Student: A leucine on a helix of the target, a DNA-binding protein, lies against a pair of aromatic rings from a 64-residue minibinder.

The target sequence is MAGSWPWPEDTKDDRLRRIIDHYRDALADIDLEACLGVDKLMVDYGQPWVCDNTVVDVNAMVPARWFFEKYGIPEWNIRDWSRRHPERIRKHKAANGRTLFRVGDVLTYNATKGSQ

The starting binder is QLSIDVPSASAEESIEFLEALAEQKGKEGNKKMQDKILRAVRIAAETMDPSIARSIVRYFKKHA

The predicted pose of the binder on its target:
Amino acid sequence: MAGSWPWPEDTKDDRLRRIIDHYRDALADIDLEACLGVDKLMVDYGQPWVCDNTVVDVNAMVPARWFFEKYGIPEWNIRDWSRRHPERIRKHKAANGRTLFRVGDVLTYNATKGSQ
Amino acid sequence: QLSIDVPSASAEESIEFLEALAEQKGKEGNKKMQDKILRAVRIAAETMDPSIARSIVRYFKKHA
Repeated sequence: MAGSWPWPEDTKDDRLRRIIDHYRDALADIDLEACLGVDKLMVDYGQPWVCDNTVVDVNAMVPARWFFEKYGIPEWNIRDWSRRHPERIRKHKAANGRTLFRVGDVLTYNATKGSQ
Repeated sequence: QLSIDVPSASAEESIEFLEALAEQKGKEGNKKMQDKILRAVRIAAETMDPSIARSIVRYFKKHA
């Protein structure tokens, strides 16, 4: 019998992110400075998201820049996707007028945009 | 204050939090933890990359 993944609602990307996070956390627990050395290498390769790879609440409301910092998705992509597909990526307003997006909407769109 | 919103923190905010935490550990007599935090701060300061700095904050919030 094959083992089951503990988070059945994960996307393929979420599963990979959790796997990376498990290995990264184990390394940090053993030797933090070695872990940070690998982090610097990942940043040098343009992959800063590896360092900040915590699975987050899909219902969280965040600004477009958050997706760049968390997942490497350029801000202009978010704005373009929301403009072209407002039914899939709805704009929300914070109390201070800042435009926010639901995390789940953007990640789902990003995962499916290649299929049409 | 020793409160930080890690997902949105800048490198500067993260380093400030870590320096405050290291000072607290020194006052508690935990020189080993203080030194570990300060060594990690030096690594964060080399690049000022917010993702690296945030990862250090997360580590010490869990372990310190």

What surrounds that leucine?

Tutor: It is target L32, beneath binder Y59 and F60. With target L36 it forms a greasy patch, edged by charges, that binder helices 2 and 3 cover. Every structure and effect here comes from a computed prediction of the interface, not from measurement.

Student: Binder A40 grazes target L32 and L36, and binder I56 rests on L36. Can I order A40M+I56Y without worrying about losing binding?

Tutor: No, predicted binding drops sharply, and no reliable placement emerges. The larger side chains may crowd the leucine patch, though neither can be blamed alone.

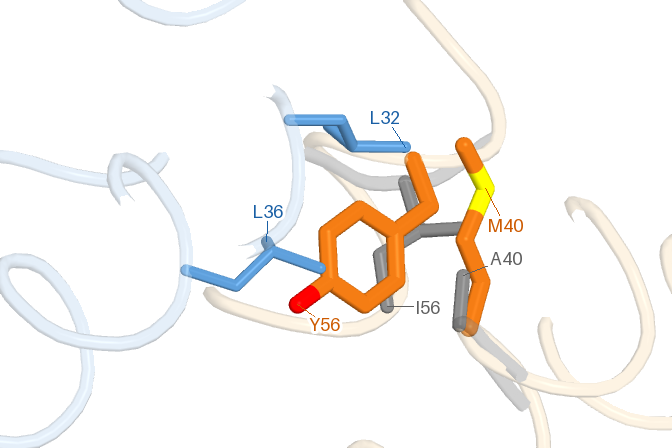
A40M+I56Y is overlaid on the earlier pose near target L32 and L36, with old side chains gray, new ones orange and target residues blue. These views use one predicted model apiece and draw its polar contacts as dashes; only those that persist from model to model count as bonds in the text.

Student: Binder S51 lies against target P48 and C51, while binder S55 touches C51 and hydrogen-bonds to target R24. Does S51N+S55G reduce affinity?

Tutor: No, predicted affinity increases, so both carry forward. N51 still meets target P48, and G55 only brushes target R24 and C51. Removing a side chain may let helix 3 settle more comfortably, but the mutations are not separated here.

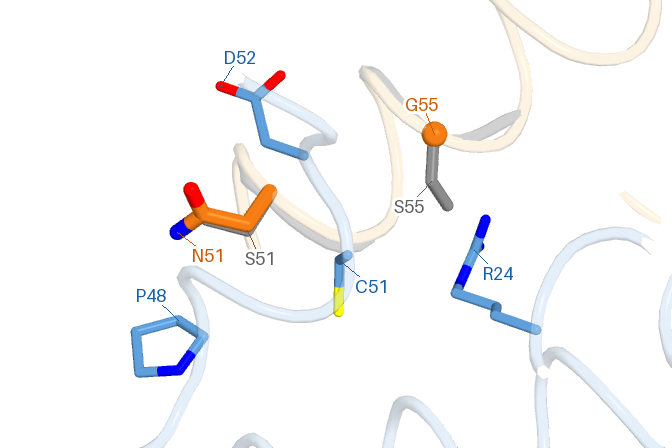
S51N+S55G is shown by target R24, P48 and C51, with the old binder overlaid on the new pose.

Student: Binder P7, in the opening loop, skims target E69, and binder K61 in helix 3 has no lasting contact. P7F+K61N: keep or toss?

Tutor: Keep; modelled binding improves. F7 leans on target Y71, while N61 touches target F68 and hydrogen-bonds to its backbone. Binder S3 also reaches target P74, and binder V6 pairs its backbone with target Y71. Together the mutations seem to recruit a second patch.

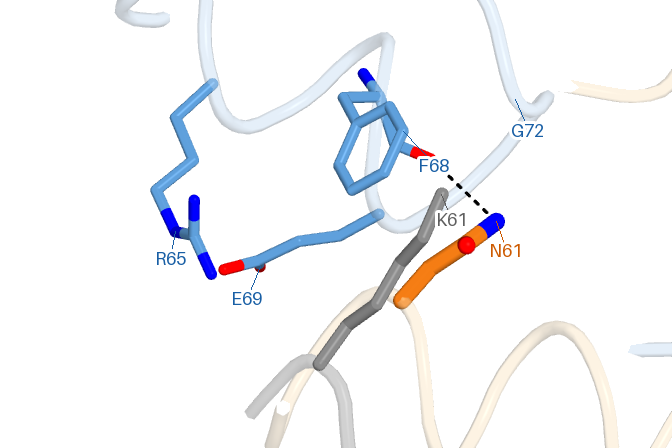
K61N is shown beside target R65, F68 and E69.

Student: Binder Q1 lightly touches target F68 and P74, and binder I56 covers target L36. Relative to the best design so far, would Q1N+I56N raise or lower binding?

Tutor: Lower it greatly, the prediction says, with no dependable pose. Polar asparagine is probably a poor partner for leucine, although Q1N may contribute.

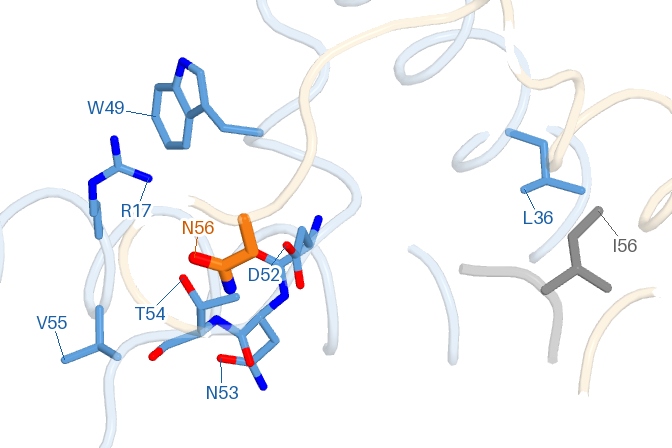
I56N is overlaid on the earlier pose, with target L36, W49 and D52 among the residues drawn.

Student: Binder I43 in helix 2 contacts target E33 and L36, and binder N61 holds target F68. If I43F+N61L were built, would it beat the best design so far?

Tutor: Probably not; they are predicted to be about even, so neither mutation stays. F43 meets target L36 and G37, and L61 spreads over target F68, E69, Y71 and G72. The added packing may just offset losing the N61 hydrogen bond and the salt bridge from binder E46 to target K40.

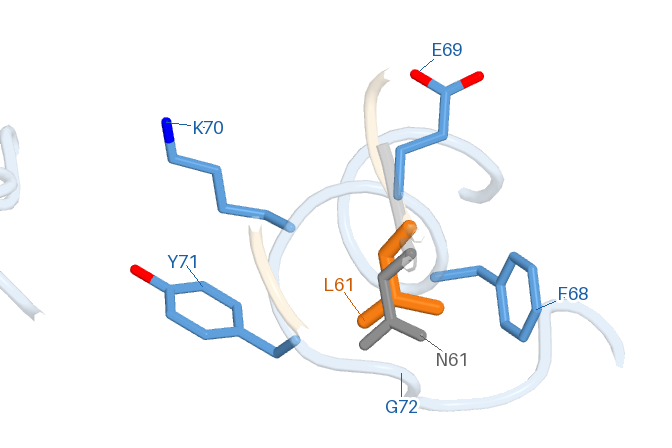
N61L is shown with target F68 through G72.

Student: Does I43L alone, changing that same neighbor of target E33 and L36, weaken the interaction?

Tutor: Yes, the modelled interaction weakens, so I43 stays. Leucine touches the same residues, but binder E46 loses target K40 and binder N51 loses target C51. Different branching may nudge the helices out of position.

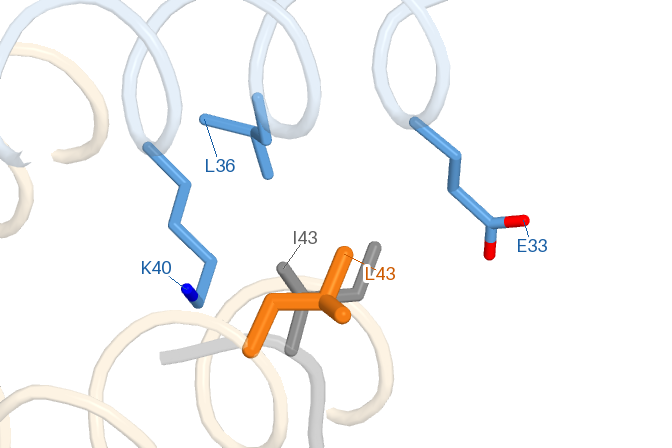
I43L is shown among target E33, L36 and K40.

Student: Binder I4 grazes target Y71 and G72, and binder Y59 lies on target A28 and L32. Can I order I4V+Y59H without losing binding?

Tutor: Yes, binding is expected to improve, and both carry forward. Each keeps its neighbors, while binder N51 gains a hydrogen bond to target D52 and binder I52 reaches target C51. The smaller side chains may allow a slight resettling.

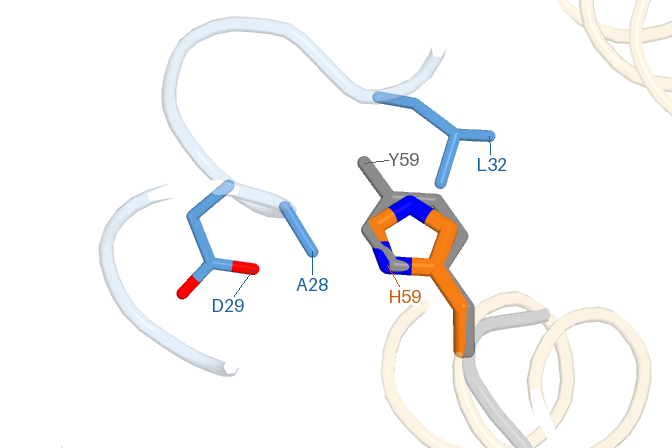
Y59H is shown against target A28, D29 and L32.

Student: Binder I37 in helix 2 has no regular target partner, while binder N51 touches target P48 and bonds to target D52. Does I37L+N51Y reduce affinity?

Tutor: Yes, computed affinity falls steeply. L37 makes no lasting contact, and Y51 retains only P48. The binder shifts, taking its H59 off target L32. The bulky ring may force that move, or L37 may alter the binder's own packing.

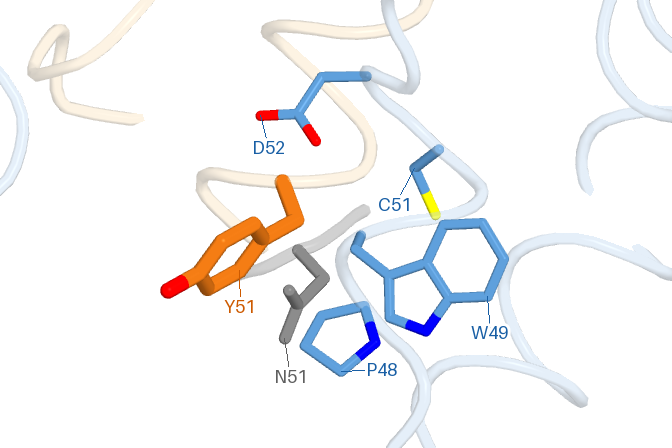
N51Y is shown near target P48, C51 and D52.

Student: Binder M48, in the loop between helices 2 and 3, makes no consistent target contact. M48K: keep or toss?

Tutor: Toss; predicted binding is far worse. K48 has no steady partner either, yet binder Q1 loses target F68 and E75, and binder E46 loses target K40. Local contacts don't explain this.

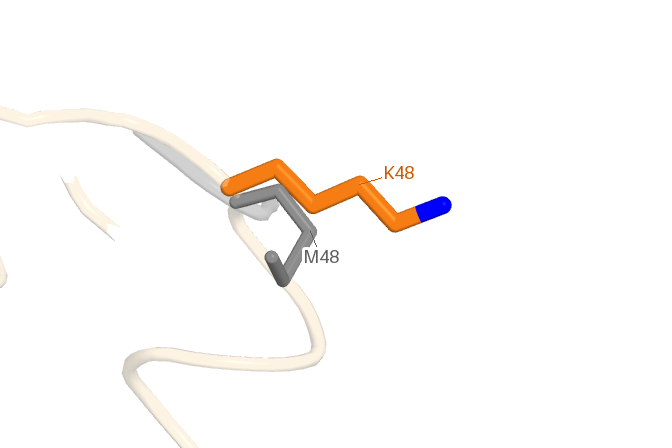
M48K is shown with no target residue close enough to draw.

Student: Binder V6 nestles against target Y71, their backbones hydrogen-bonded. Would V6W be expected to raise or lower binding?

Tutor: Lower it, by a wide predicted margin. W6 still bonds to Y71's backbone and adds target G72, but binder Q1 loses target F68 and E75, and binder N51 loses its bond to target D52. Accommodating the ring may displace these contacts.

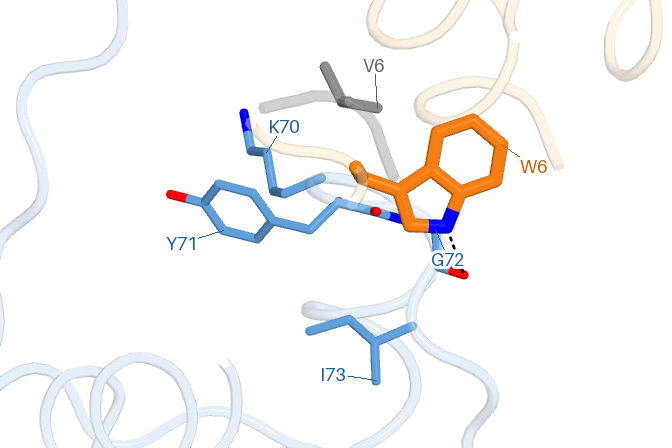
V6W is shown beside target K70, Y71 and G72.

Student: Binder V6 pairs with target Y71, and binder N61 bonds to target R65 and F68. If V6L+N61G were built, would it beat the best design so far?

Tutor: Probably not; it is predicted to fall far short. L6 only skims target D52 and K70, G61 holds nothing, and binder Q1 and S3 lose contacts too. The second patch seems to come loose.

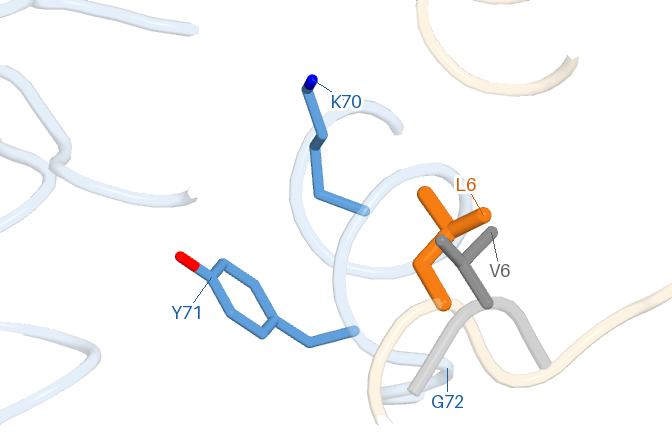
V6L is shown near target K70, Y71 and G72.

Student: Binder S3 rests on target P74, and binder G55 just brushes target R24, C51 and D52. Does S3G+G55M weaken the interaction?

Tutor: Yes, the computed interaction weakens severely, with no trustworthy pose. Methionine may not fit where glycine sits, and G3 may loosen the loop.

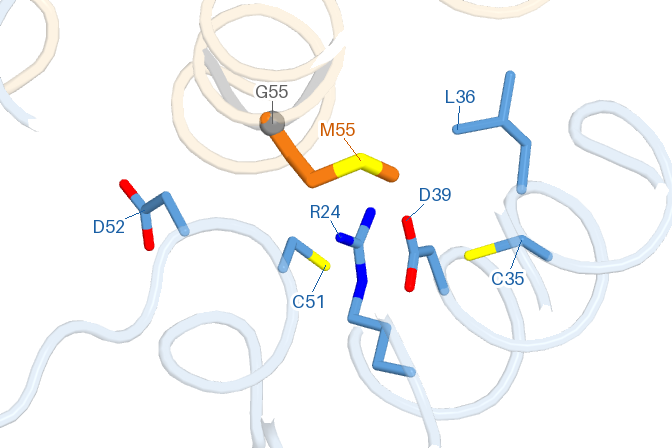
G55M is overlaid on the earlier pose among target R24, L36, D39 and C51.

Student: Binder S14 and F17 in helix 1 and K31 in helix 2 lack steady target contacts, while binder I43 meets target E33 and L36. Can I order S14K+F17Y+K31E+I43V without losing binding?

Tutor: Yes, predicted binding improves, and all four carry forward. Binder V43 sits against target L36 and K40, Y17 grazes target F68, and K14 and E31 remain unengaged. Binder R58 gains a salt bridge to target D52 as binder N51 gives up that partner. Compact valine may fit better, but this mutant cannot assign the credit.

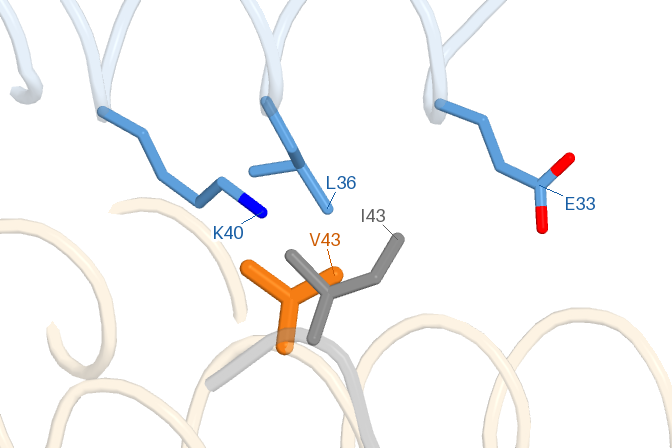
I43V is shown among target E33, L36 and K40.

Student: Binder V4 skims target Y71 and G72, as binder G55 does target C51 and D52. Does V4I+G55S, restoring both original residues, reduce affinity?

Tutor: Yes, modelled affinity decreases. I4 keeps the same light contacts and S55 hydrogen-bonds to target R24 and D39, but binder V6 loses target K70. New hydrogen bonds may not repay the cost of burying polar groups in a tight space.

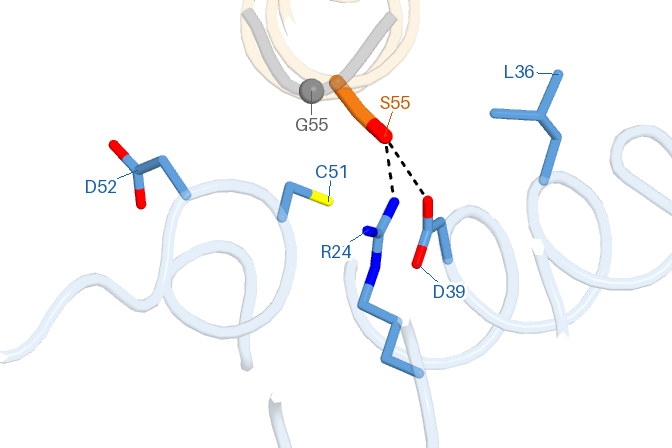
G55S is shown with target R24, D39 and C51.

Student: Binder M48 still has no steady target partner. M48K on the present design: keep or toss?

Tutor: Keep; predicted binding improves. K48 itself remains unengaged, but binder Q1 adds a hydrogen bond to target E75, binder S3 reaches target F68, and binder R58 trades its salt bridge with target D52 for a bond to that residue's backbone. The same mutation fares badly without S14K+F17Y+K31E+I43V, so background appears to matter, though the contacts don't reveal why.

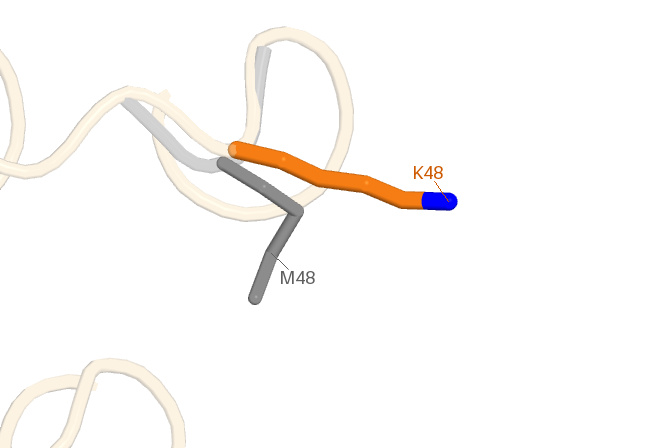
M48K is shown without target residues, none being near enough to draw.

Student: Binder V4 lightly touches target Y71 and G72, and binder R54 in helix 3 forms a salt bridge with target D52. Would V4L+R54N raise or lower binding?

Tutor: Lower it substantially, by prediction. L4 keeps the faint contacts and N54 hydrogen-bonds to D52, but binder Q1 loses its bonds to target E75 and binder S3 leaves target F68. A neutral amide is probably a poor substitute for the charge pair.

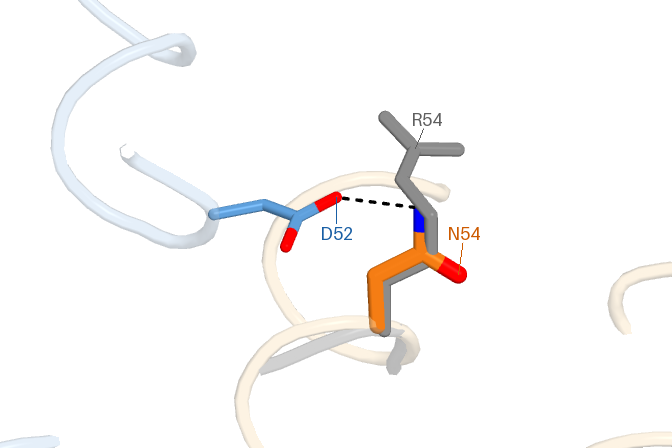
R54N is shown beside target D52.

Student: Binder R54 pairs with target D52, and binder R58 bonds to the backbones of target D52 and K70. If R54K+R58D were built, would it beat the best design so far?

Tutor: Probably not; computed binding falls far short, with no convincing placement. Aspartate is likely too short to span those backbones and may repel target D52, while lysine keeps arginine's charge but not its hydrogen-bonding geometry.

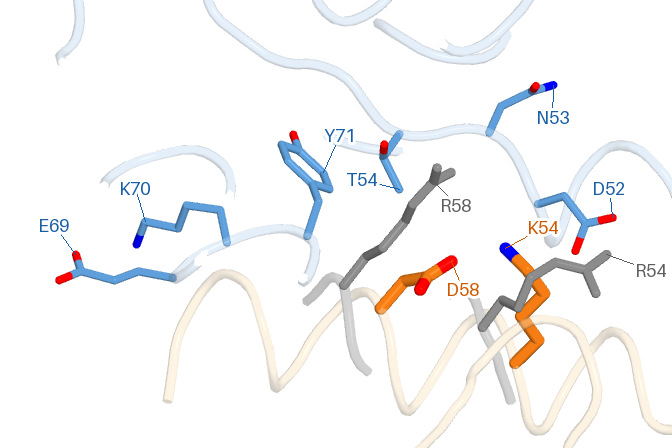
R54K+R58D is overlaid on the earlier pose near target D52, E69 and K70.

Student: Which design comes out best overall?

Tutor: The one carrying I4V+P7F+S14K+F17Y+K31E+I43V+M48K+S51N+S55G+Y59H+K61N. It is predicted to bind far better than the start, with a confidently modelled interface.

Its sequence is QLSVDVFSASAEEKIEYLEALAEQKGKEGNEKMQDKILRAVRVAAETKDPNIARGIVRHFNKHA

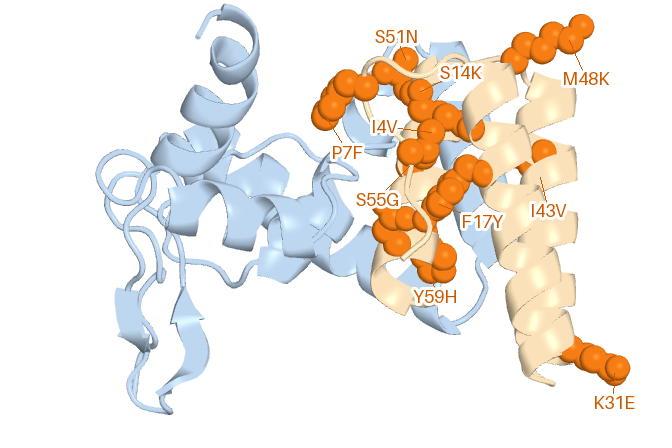
The final complex is shown with the target pale blue, the binder pale orange and side chains that differ from the start as orange spheres.

Student: What does this target want from a binder?

Tutor: The predictions favor covering two patches. On the first, modest aliphatic side chains at binder 43 and 56 cover target L36, rings at binder 59 and 60 cover target L32, and binder I52 lies against target D39, K40 and V43. At the rim, binder R39 and H63 offer polar partners to target E33 and D29.

On the second, binder V6 and aromatic F7 hold target Y71, V6 partly through its backbone, while binder Q1 and N61 supply amides that bond to target E75 and F68. Between the patches, the favored binder has a small polar residue at 51, glycine at 55, and arginines at 54 and 58 facing target D52.

The predictions disfavor leucine at binder 43 and tryptophan at 6. Paired mutations also suggest avoiding bulk at binder 40, 51 and 55, replacing I56, or giving up those arginines. Extra contacts alone promise no gain, and a position off the interface, such as binder 48, needs judging afresh in each background.